Researcher: A methionine on one of the target's helices sits among several nanobody side chains. The target is an MGMT family protein from Armatimonadota.

Target: MTTNYDGKGLASELYERVAEIPEGYATSYSALGRSLSRPVSGLLVGKWMHRCPSDHPWWRVLAADGSLVVGRKDPMAGHEQRERLEAEGFAFTADGCLIFGERFWEP

Starting nanobody: QVQLVESGGGLVQAGGSLRLSCAASGRTFSINIMAWFRQAPGKEREFVAAVSRSGSTSYADSVKGRFTISRDNAKNTVFLQMNSLKPEDTAVYYCAARVDDPSVPVLWQPVYWGQGTQVTVSS

Folding the sequences together gives this model.
């Protein structure tokens, strides 16, 4: 059993929620944060996503406005995220923001 | 591990072209993305272009339409064709390779760097 401020149990819950995101769908940091047993901010979710297992669909998590914020600090990870999302049929605006359309996943 | 060796840098007149090469050796089967970065004196290292194992490419806005990244998987080599060069392209160009290790979280994947090759564009 994990505690409120432990973070380990809640971060593990986050990663399990990420694993549930269906192919062809994407969601936001804030939506994931609201979905946890103890809600947390999208900012904290973003920090925890740094340790998301690489075999989980980490690329399906991005900013609510469609921006691929991971690419601001890690351009190669941002490249991979876009590549994987395009392979799942997502389109992007000219400014590089994902168009969710009907593919926003509510956890 | 992975070793990267850049070549092809040099001095070129504005409007000219250069082709950079970066040869990878070692555990090359684990490389997912190869990329070029550059660093001008007094500036932070900045992204230039990337190519994944699948051939998918991306470019910094400042080089789009002028630079082309390509990859020869058989030779474990990445290239950067630089056309229409400008003085502001002057920098040390670094080759980078990101490996894909399933035991490591995505943002902690190792990145290997070459030692760099100087590109100088004179006006």
């Amino acid at each position: 059993m994990t505690t409120n401020y432990d973070g380990k149990g809640l971060a593990s819950e986050l990663y399990e929620r990420v694993a549930e995101i269906p192919e062809g769908y994407a969601t936001s940091y804030s939506a994931l944060g609201r979905s946890l047993s103890r809600p947390v901010s999208g900012l904290l979710v973003g920090k925890w996503m740094h340790r998301c297992p690489s075999d989980h669909p980490w690329w399906r998590v991005l900013a609510a406005d469609g921006s691929l914020v991971v690419g601001r600090k890690d351009p190669m990870a941002g490249h991979e995220q876009r590549e994987r999302l395009e392979a799942e049929g997502f389109a992007f605006t000219a400014d590089g923001c994902l168009i969710f359309g009907e593919r926003f996943w509510e956890p | 591990q992975v070793q990267l060796v850049e070549s092809g840098g040099g001095l070129v007149q504005a409007g000219g072209s250069l082709r950079l090469s970066c040869a990878a050796s070692g555990r090359t089967f684990s490389i997912n993305i190869m990329a070029w970065f550059r660093q001008a004196p007094g500036k932070e290292r900045e992204f230039v272009a990337a190519v994944s194992r699948s051939g998918s490419t991306s470019y910094a806005d400042s080089v789009k339409g002028r630079f082309t990244i390509s990859r020869d998987n058989a030779k474990n080599t990445v290239f950067l064709q630089m056309n229409s060069l400008k003085p502001e392209d002057t920098a040390v160009y670094y080759c980078a390779a990101r490996v894909d290790d399933p035991s490591v979280p995505v943002l902690w994947q190792p990145v290997y760097w070459g030692q760099g090759t100087q590109v100088t564009v004179s006006s």

Modeller: That is the target's Met76, numbering sequentially along each chain rather than by an antibody scheme. The binder's CDR1 and framework meet it, CDR2 faces target His79 and Glu83, and CDR3 reaches target His50 through Trp58. All structures and binding effects here are computed, not measured.

Researcher: Binder Ile33 rests against target Met76 and Glu80, and binder Ser52 hydrogen-bonds to Glu83. With valine in place of Ile33 and leucine in place of Ser52, does the design hold on more tightly?

Modeller: Seemingly not; its predicted grip loosens greatly. No reliable pose emerges. Leucine cannot make serine's side-chain hydrogen bond, but either change could be responsible.

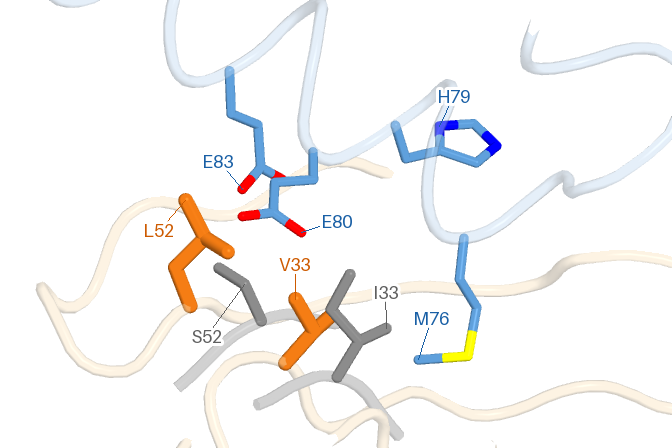
Valine in place of Ile33 and leucine in place of Ser52, old side chains gray and new orange, with target Met76, Glu80 and Glu83 blue. Dashes in these pictures mark polar contacts in a single prediction; the text counts only contacts that most of the models share.

Researcher: Back at the start, binder Thr57 grazes target His79. Will methionine in place of Ile33, with histidine in place of Thr57, bind worse?

Modeller: Yes, far worse in the prediction. Methionine keeps isoleucine's partners and adds His79, while histidine makes no lasting contact. These contacts don't explain the drop.

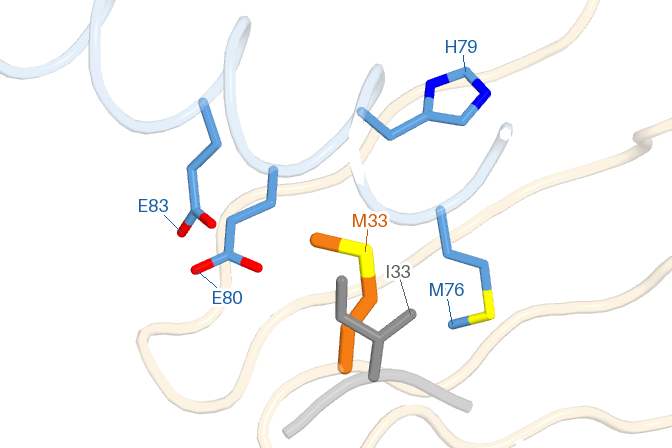
Methionine in place of Ile33, near target Met76, His79 and Glu80.

Researcher: Binder Pro105 leans on target Arg51. Is aspartate in place of Pro105 bad news?

Modeller: Yes, predicted binding suffers badly, with no dependable pose. Despite the opposite charge nearby, proline's rigidity may matter more for shaping CDR3.

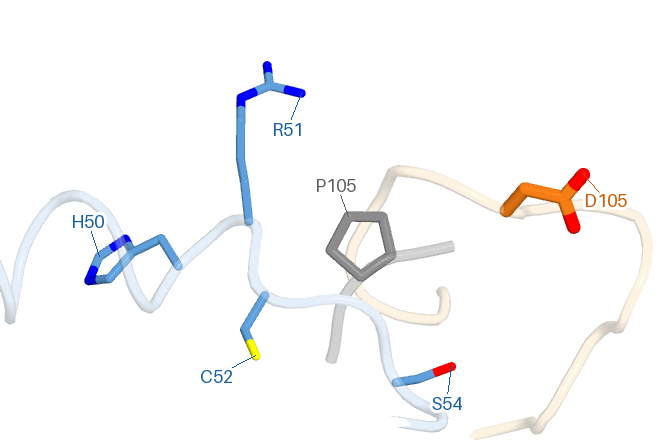
Aspartate in place of Pro105, laid onto the earlier pose beside target His50 and Arg51.

Researcher: Binder Pro102 has a backbone hydrogen bond to target Ser54. Does arginine in place of Pro102 reduce the hold?

Modeller: No, the modelled hold is about the same. The bond persists, probably because it needs no particular side chain. The change is not kept.

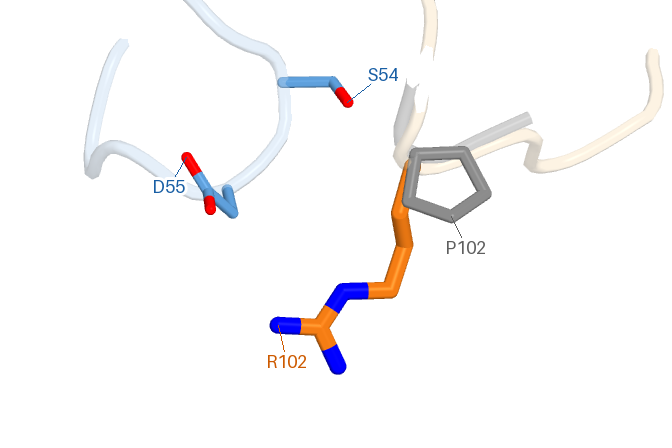
Arginine in place of Pro102, near target Ser54 and Asp55.

Researcher: Consider valine in place of Ala35, which touches target Met76 from CDR1. Does it raise, lower or preserve binding?

Modeller: It lowers predicted binding sharply. Valine still touches Met76, but binder Ile33 loses that contact, binder Phe47 trades target Pro75 for His79, and binder Ser56 loses its backbone bond. The extra bulk probably disturbs how the helix sits.

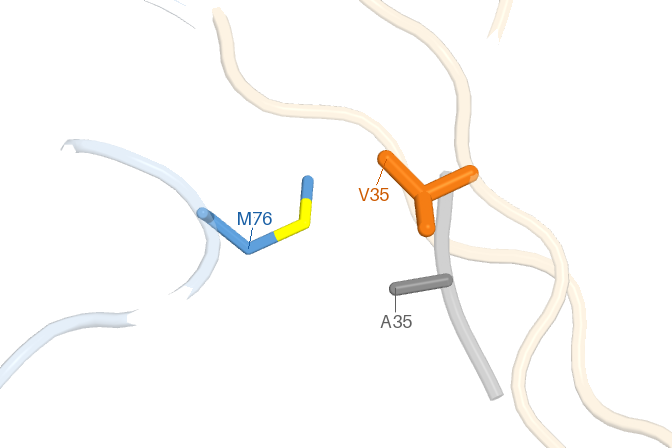
Valine in place of Ala35, beside target Met76.

Researcher: Binder Val106 pairs backbones with target Cys52 and touches Trp58. Do isoleucine in place of Val106 and phenylalanine in place of Ala35 tighten the grip?

Modeller: Seemingly not; the computed grip is far looser, and the pose uncertain. Crowding at position 35 is plausible, though the two effects cannot be separated.

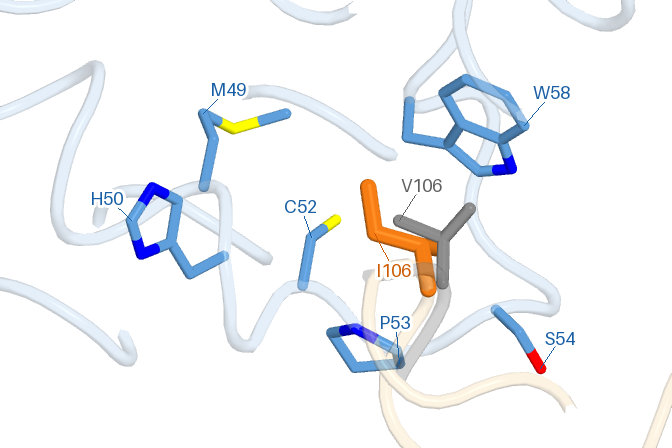
Isoleucine in place of Val106, near target Cys52 and Trp58.

Researcher: The binder's Ser54 hydrogen-bonds to target Glu83. Will threonine in place of Ser54, with isoleucine in place of Pro102, bind worse?

Modeller: Yes, it is predicted to. Both positions keep their bonds, and binder Asp101 gains one to target Ser54, so the contacts leave this unexplained.

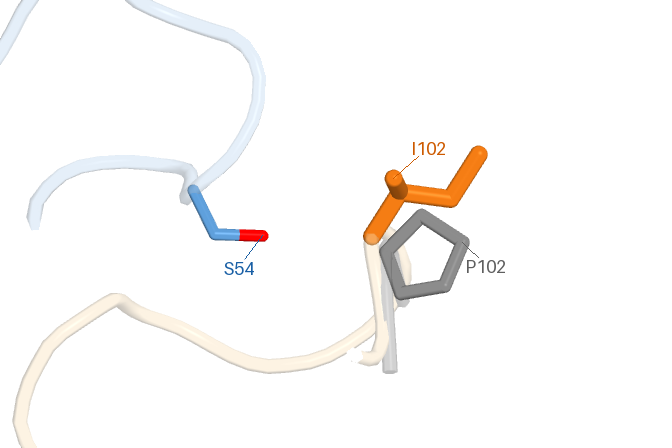
Isoleucine in place of Pro102, beside target Ser54.

Researcher: Binder Ser56 has a backbone bond to target His79 and touches Glu83; binder Gln109 skims target Ser54. Are threonine in place of Ser56 and serine in place of Gln109 bad news?

Modeller: Yes, expected binding suffers. Threonine adds a hydrogen bond to Glu83, while Ser109 finds no stable partner. An extra bond apparently guarantees little.

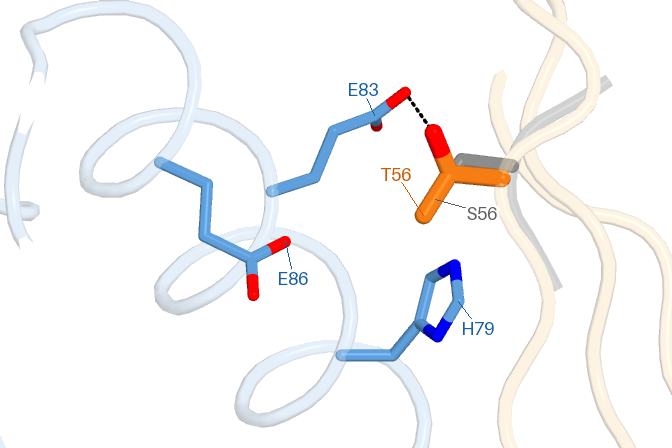
Threonine in place of Ser56, near target His79 and Glu83.

Researcher: Next to Val106, binder Leu107 touches target His50, Val70 and Asp74. Do phenylalanine in place of Val106 and methionine in place of Leu107 reduce the hold?

Modeller: No, the predicted hold becomes firmer, making this the best design so far. Phenylalanine contacts target Trp58 and Val70, though without the Cys52 bond, and methionine keeps His50 and Val70. Together, a broad ring and a flexible chain may fill this largely nonpolar patch better.

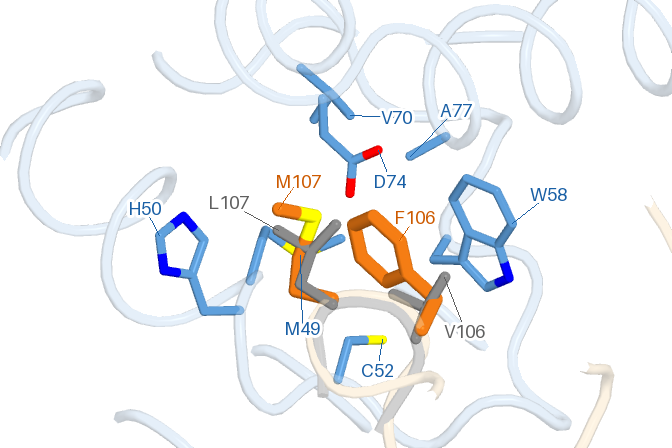
Phenylalanine in place of Val106 and methionine in place of Leu107, near target His50, Trp58 and Val70.

Researcher: Building on that, what does threonine in place of Asp101, which only brushes target Ser54, do?

Modeller: It weakens modelled binding. Threonine's contact is equally faint, so the interface offers no clear reason.

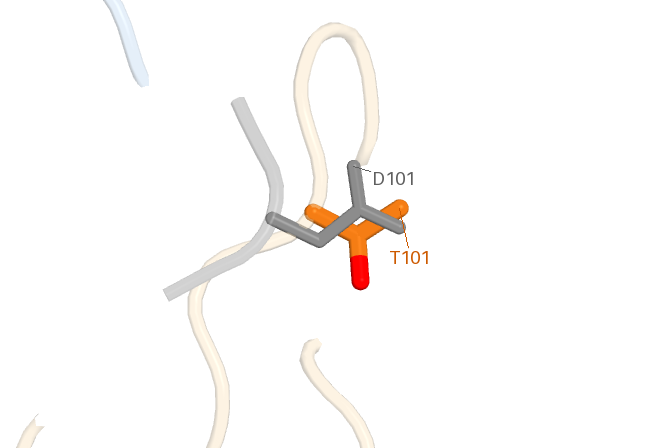
Threonine in place of Asp101, with no target residue close enough to draw.

Researcher: Binder Ile33 still meets target Met76 and Glu80, and Thr57 grazes His79. Do threonine in place of Ile33 and glutamine in place of Thr57 tighten the grip?

Modeller: Seemingly yes, by prediction, and both carry forward. Threonine keeps those contacts and hydrogen-bonds to Glu80, while glutamine remains peripheral. Binder Arg98 gains a salt bridge to Glu80, and binder Val111 leaves Met76. A hydroxyl may suit this acidic edge, though neither change is isolated.

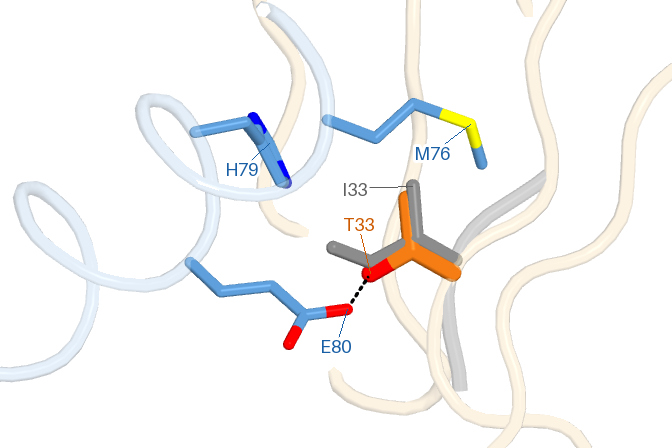
Threonine in place of Ile33, near target Met76 and Glu80.

Researcher: Binder Ser58 hydrogen-bonds to target His79. Will arginine in place of Ser58 bind worse?

Modeller: Yes, worse in the model. Arginine lies against target His79 and Arg82 without that bond. The lost bond and neighbouring positive charges probably both cost something.

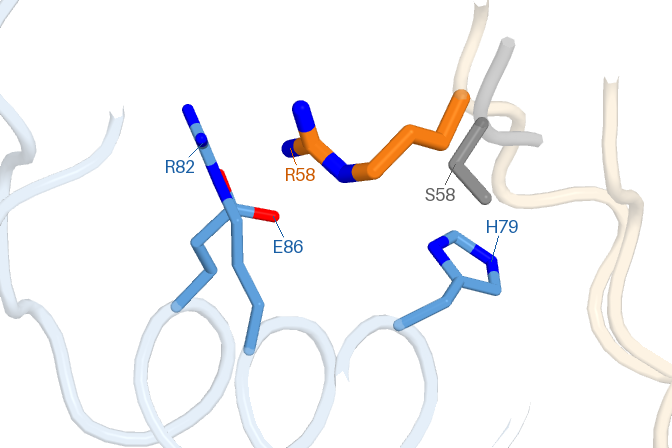
Arginine in place of Ser58, near target His79 and Arg82.

Researcher: Binder Gln109 now has no consistent partner. Is arginine in place of Gln109 bad news?

Modeller: No, good news: predicted binding rises, and the change stays. Arginine touches target Ser54 and forms a salt bridge with Glu80, which binder Thr33 releases. That pairing seems to outweigh having target Arg84 nearby and binder Asp100 close to Glu80.

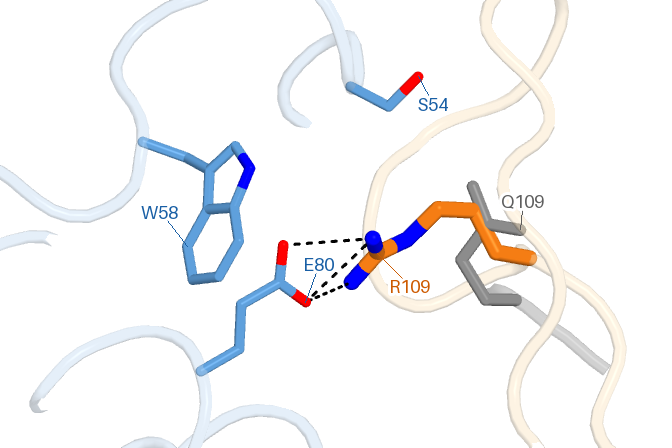
Arginine in place of Gln109, near target Ser54, Trp58 and Glu80.

Researcher: Binder Ser52 now bonds to target His79 and Glu83. Does arginine in place of Ser52 reduce the hold?

Modeller: Yes, the computed hold is greatly reduced. Arginine forms salt bridges with target Glu80 and Glu83, but the pose shifts, parting binder Ala35 from Met76 and binder Ala50 from His79. It is probably too long for this spot.

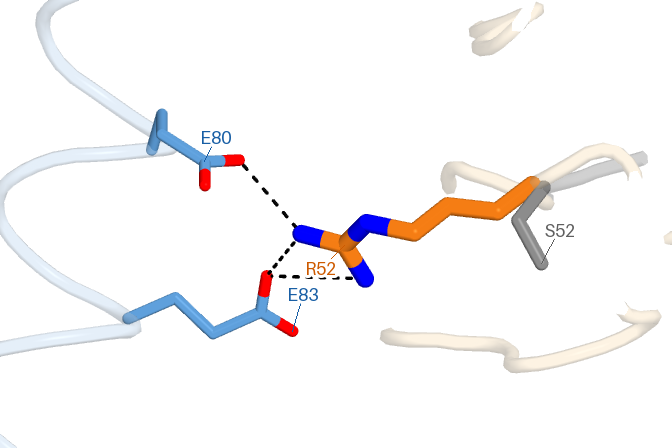
Arginine in place of Ser52, near target Glu80 and Glu83, with the old binder laid onto the new pose.

Researcher: Consider serine in place of Thr33, which touches target Met76, and leucine in place of Arg109, Glu80's partner. Is binding raised, lowered or preserved?

Modeller: Lowered greatly, the prediction says. Serine bonds to Glu80 but leaves Met76, leucine finds no lasting contact, and the pose moves. Losing both the salt bridge and threonine's methyl group may explain it.

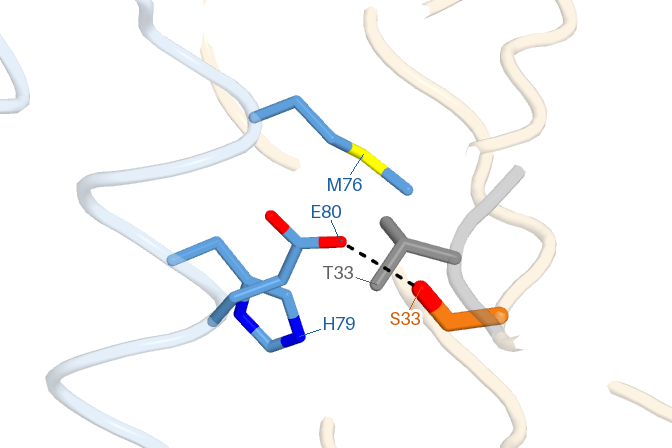
Serine in place of Thr33, near target Met76 and Glu80.

Researcher: Binder Ala35 touches target Met76, and Ser52 bonds to His79 and Glu83. What do leucine in place of Ala35 and tyrosine in place of Ser52 do?

Modeller: They weaken expected binding. Leucine keeps Met76, but binder Thr33 loses it, and tyrosine rests on target Glu80 and Glu83 without serine's bonds. Added bulk is again a likely cause.

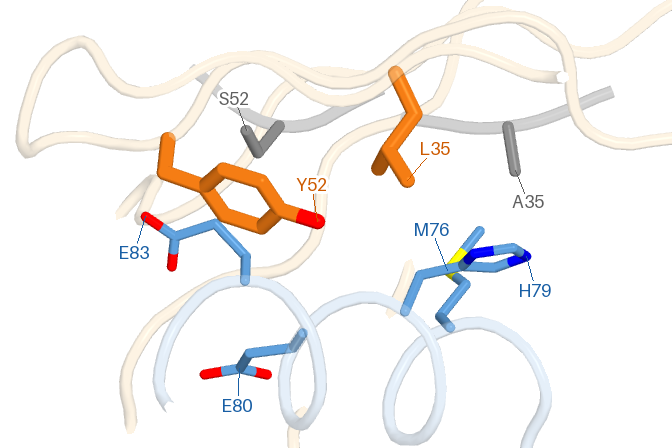
Leucine in place of Ala35 and tyrosine in place of Ser52, near target Met76, Glu80 and Glu83.

Researcher: Which design is best overall?

Modeller: The one carrying Thr33, Gln57, Phe106, Met107 and Arg109. It is predicted to bind far better than the start, with a confidently modelled interface.

Final design: QVQLVESGGGLVQAGGSLRLSCAASGRTFSINTMAWFRQAPGKEREFVAAVSRSGSQSYADSVKGRFTISRDNAKNTVFLQMNSLKPEDTAVYYCAARVDDPSVPFMWRPVYWGQGTQVTVSS

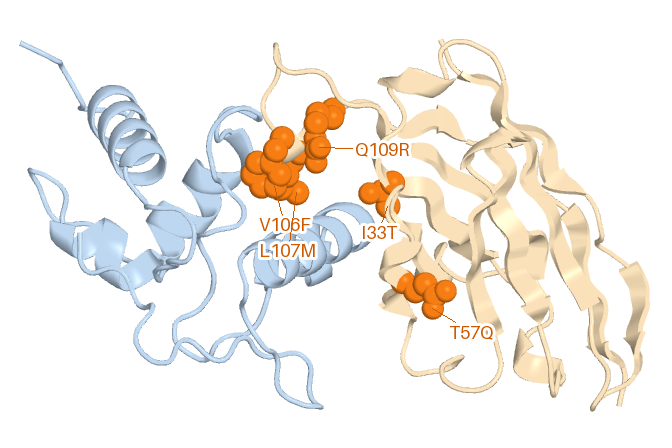
The final complex, target pale blue and binder pale orange, with side chains that differ from the start as orange spheres.

Researcher: What does this target want from a binder?

Modeller: The predictions favor room for target Met76, with a small binder Ala35 alongside Thr33 and Phe37. Against target His79 and Glu83, they favor short hydrogen-bonding serines at binder positions 52, 54, 56 and 58. In CDR3, they favor Pro105 against target Arg51, the hydrophobic Phe106 and Met107 pair around target His50, Trp58 and Val70, and arginines at 98 and 109 for target Asp74 and Glu80.

They disfavor bulk at binder positions 35 and 52, aspartate at 105, threonine at 101, and arginine beside target Arg82. Salt bridges appear to help when the surrounding fit largely survives.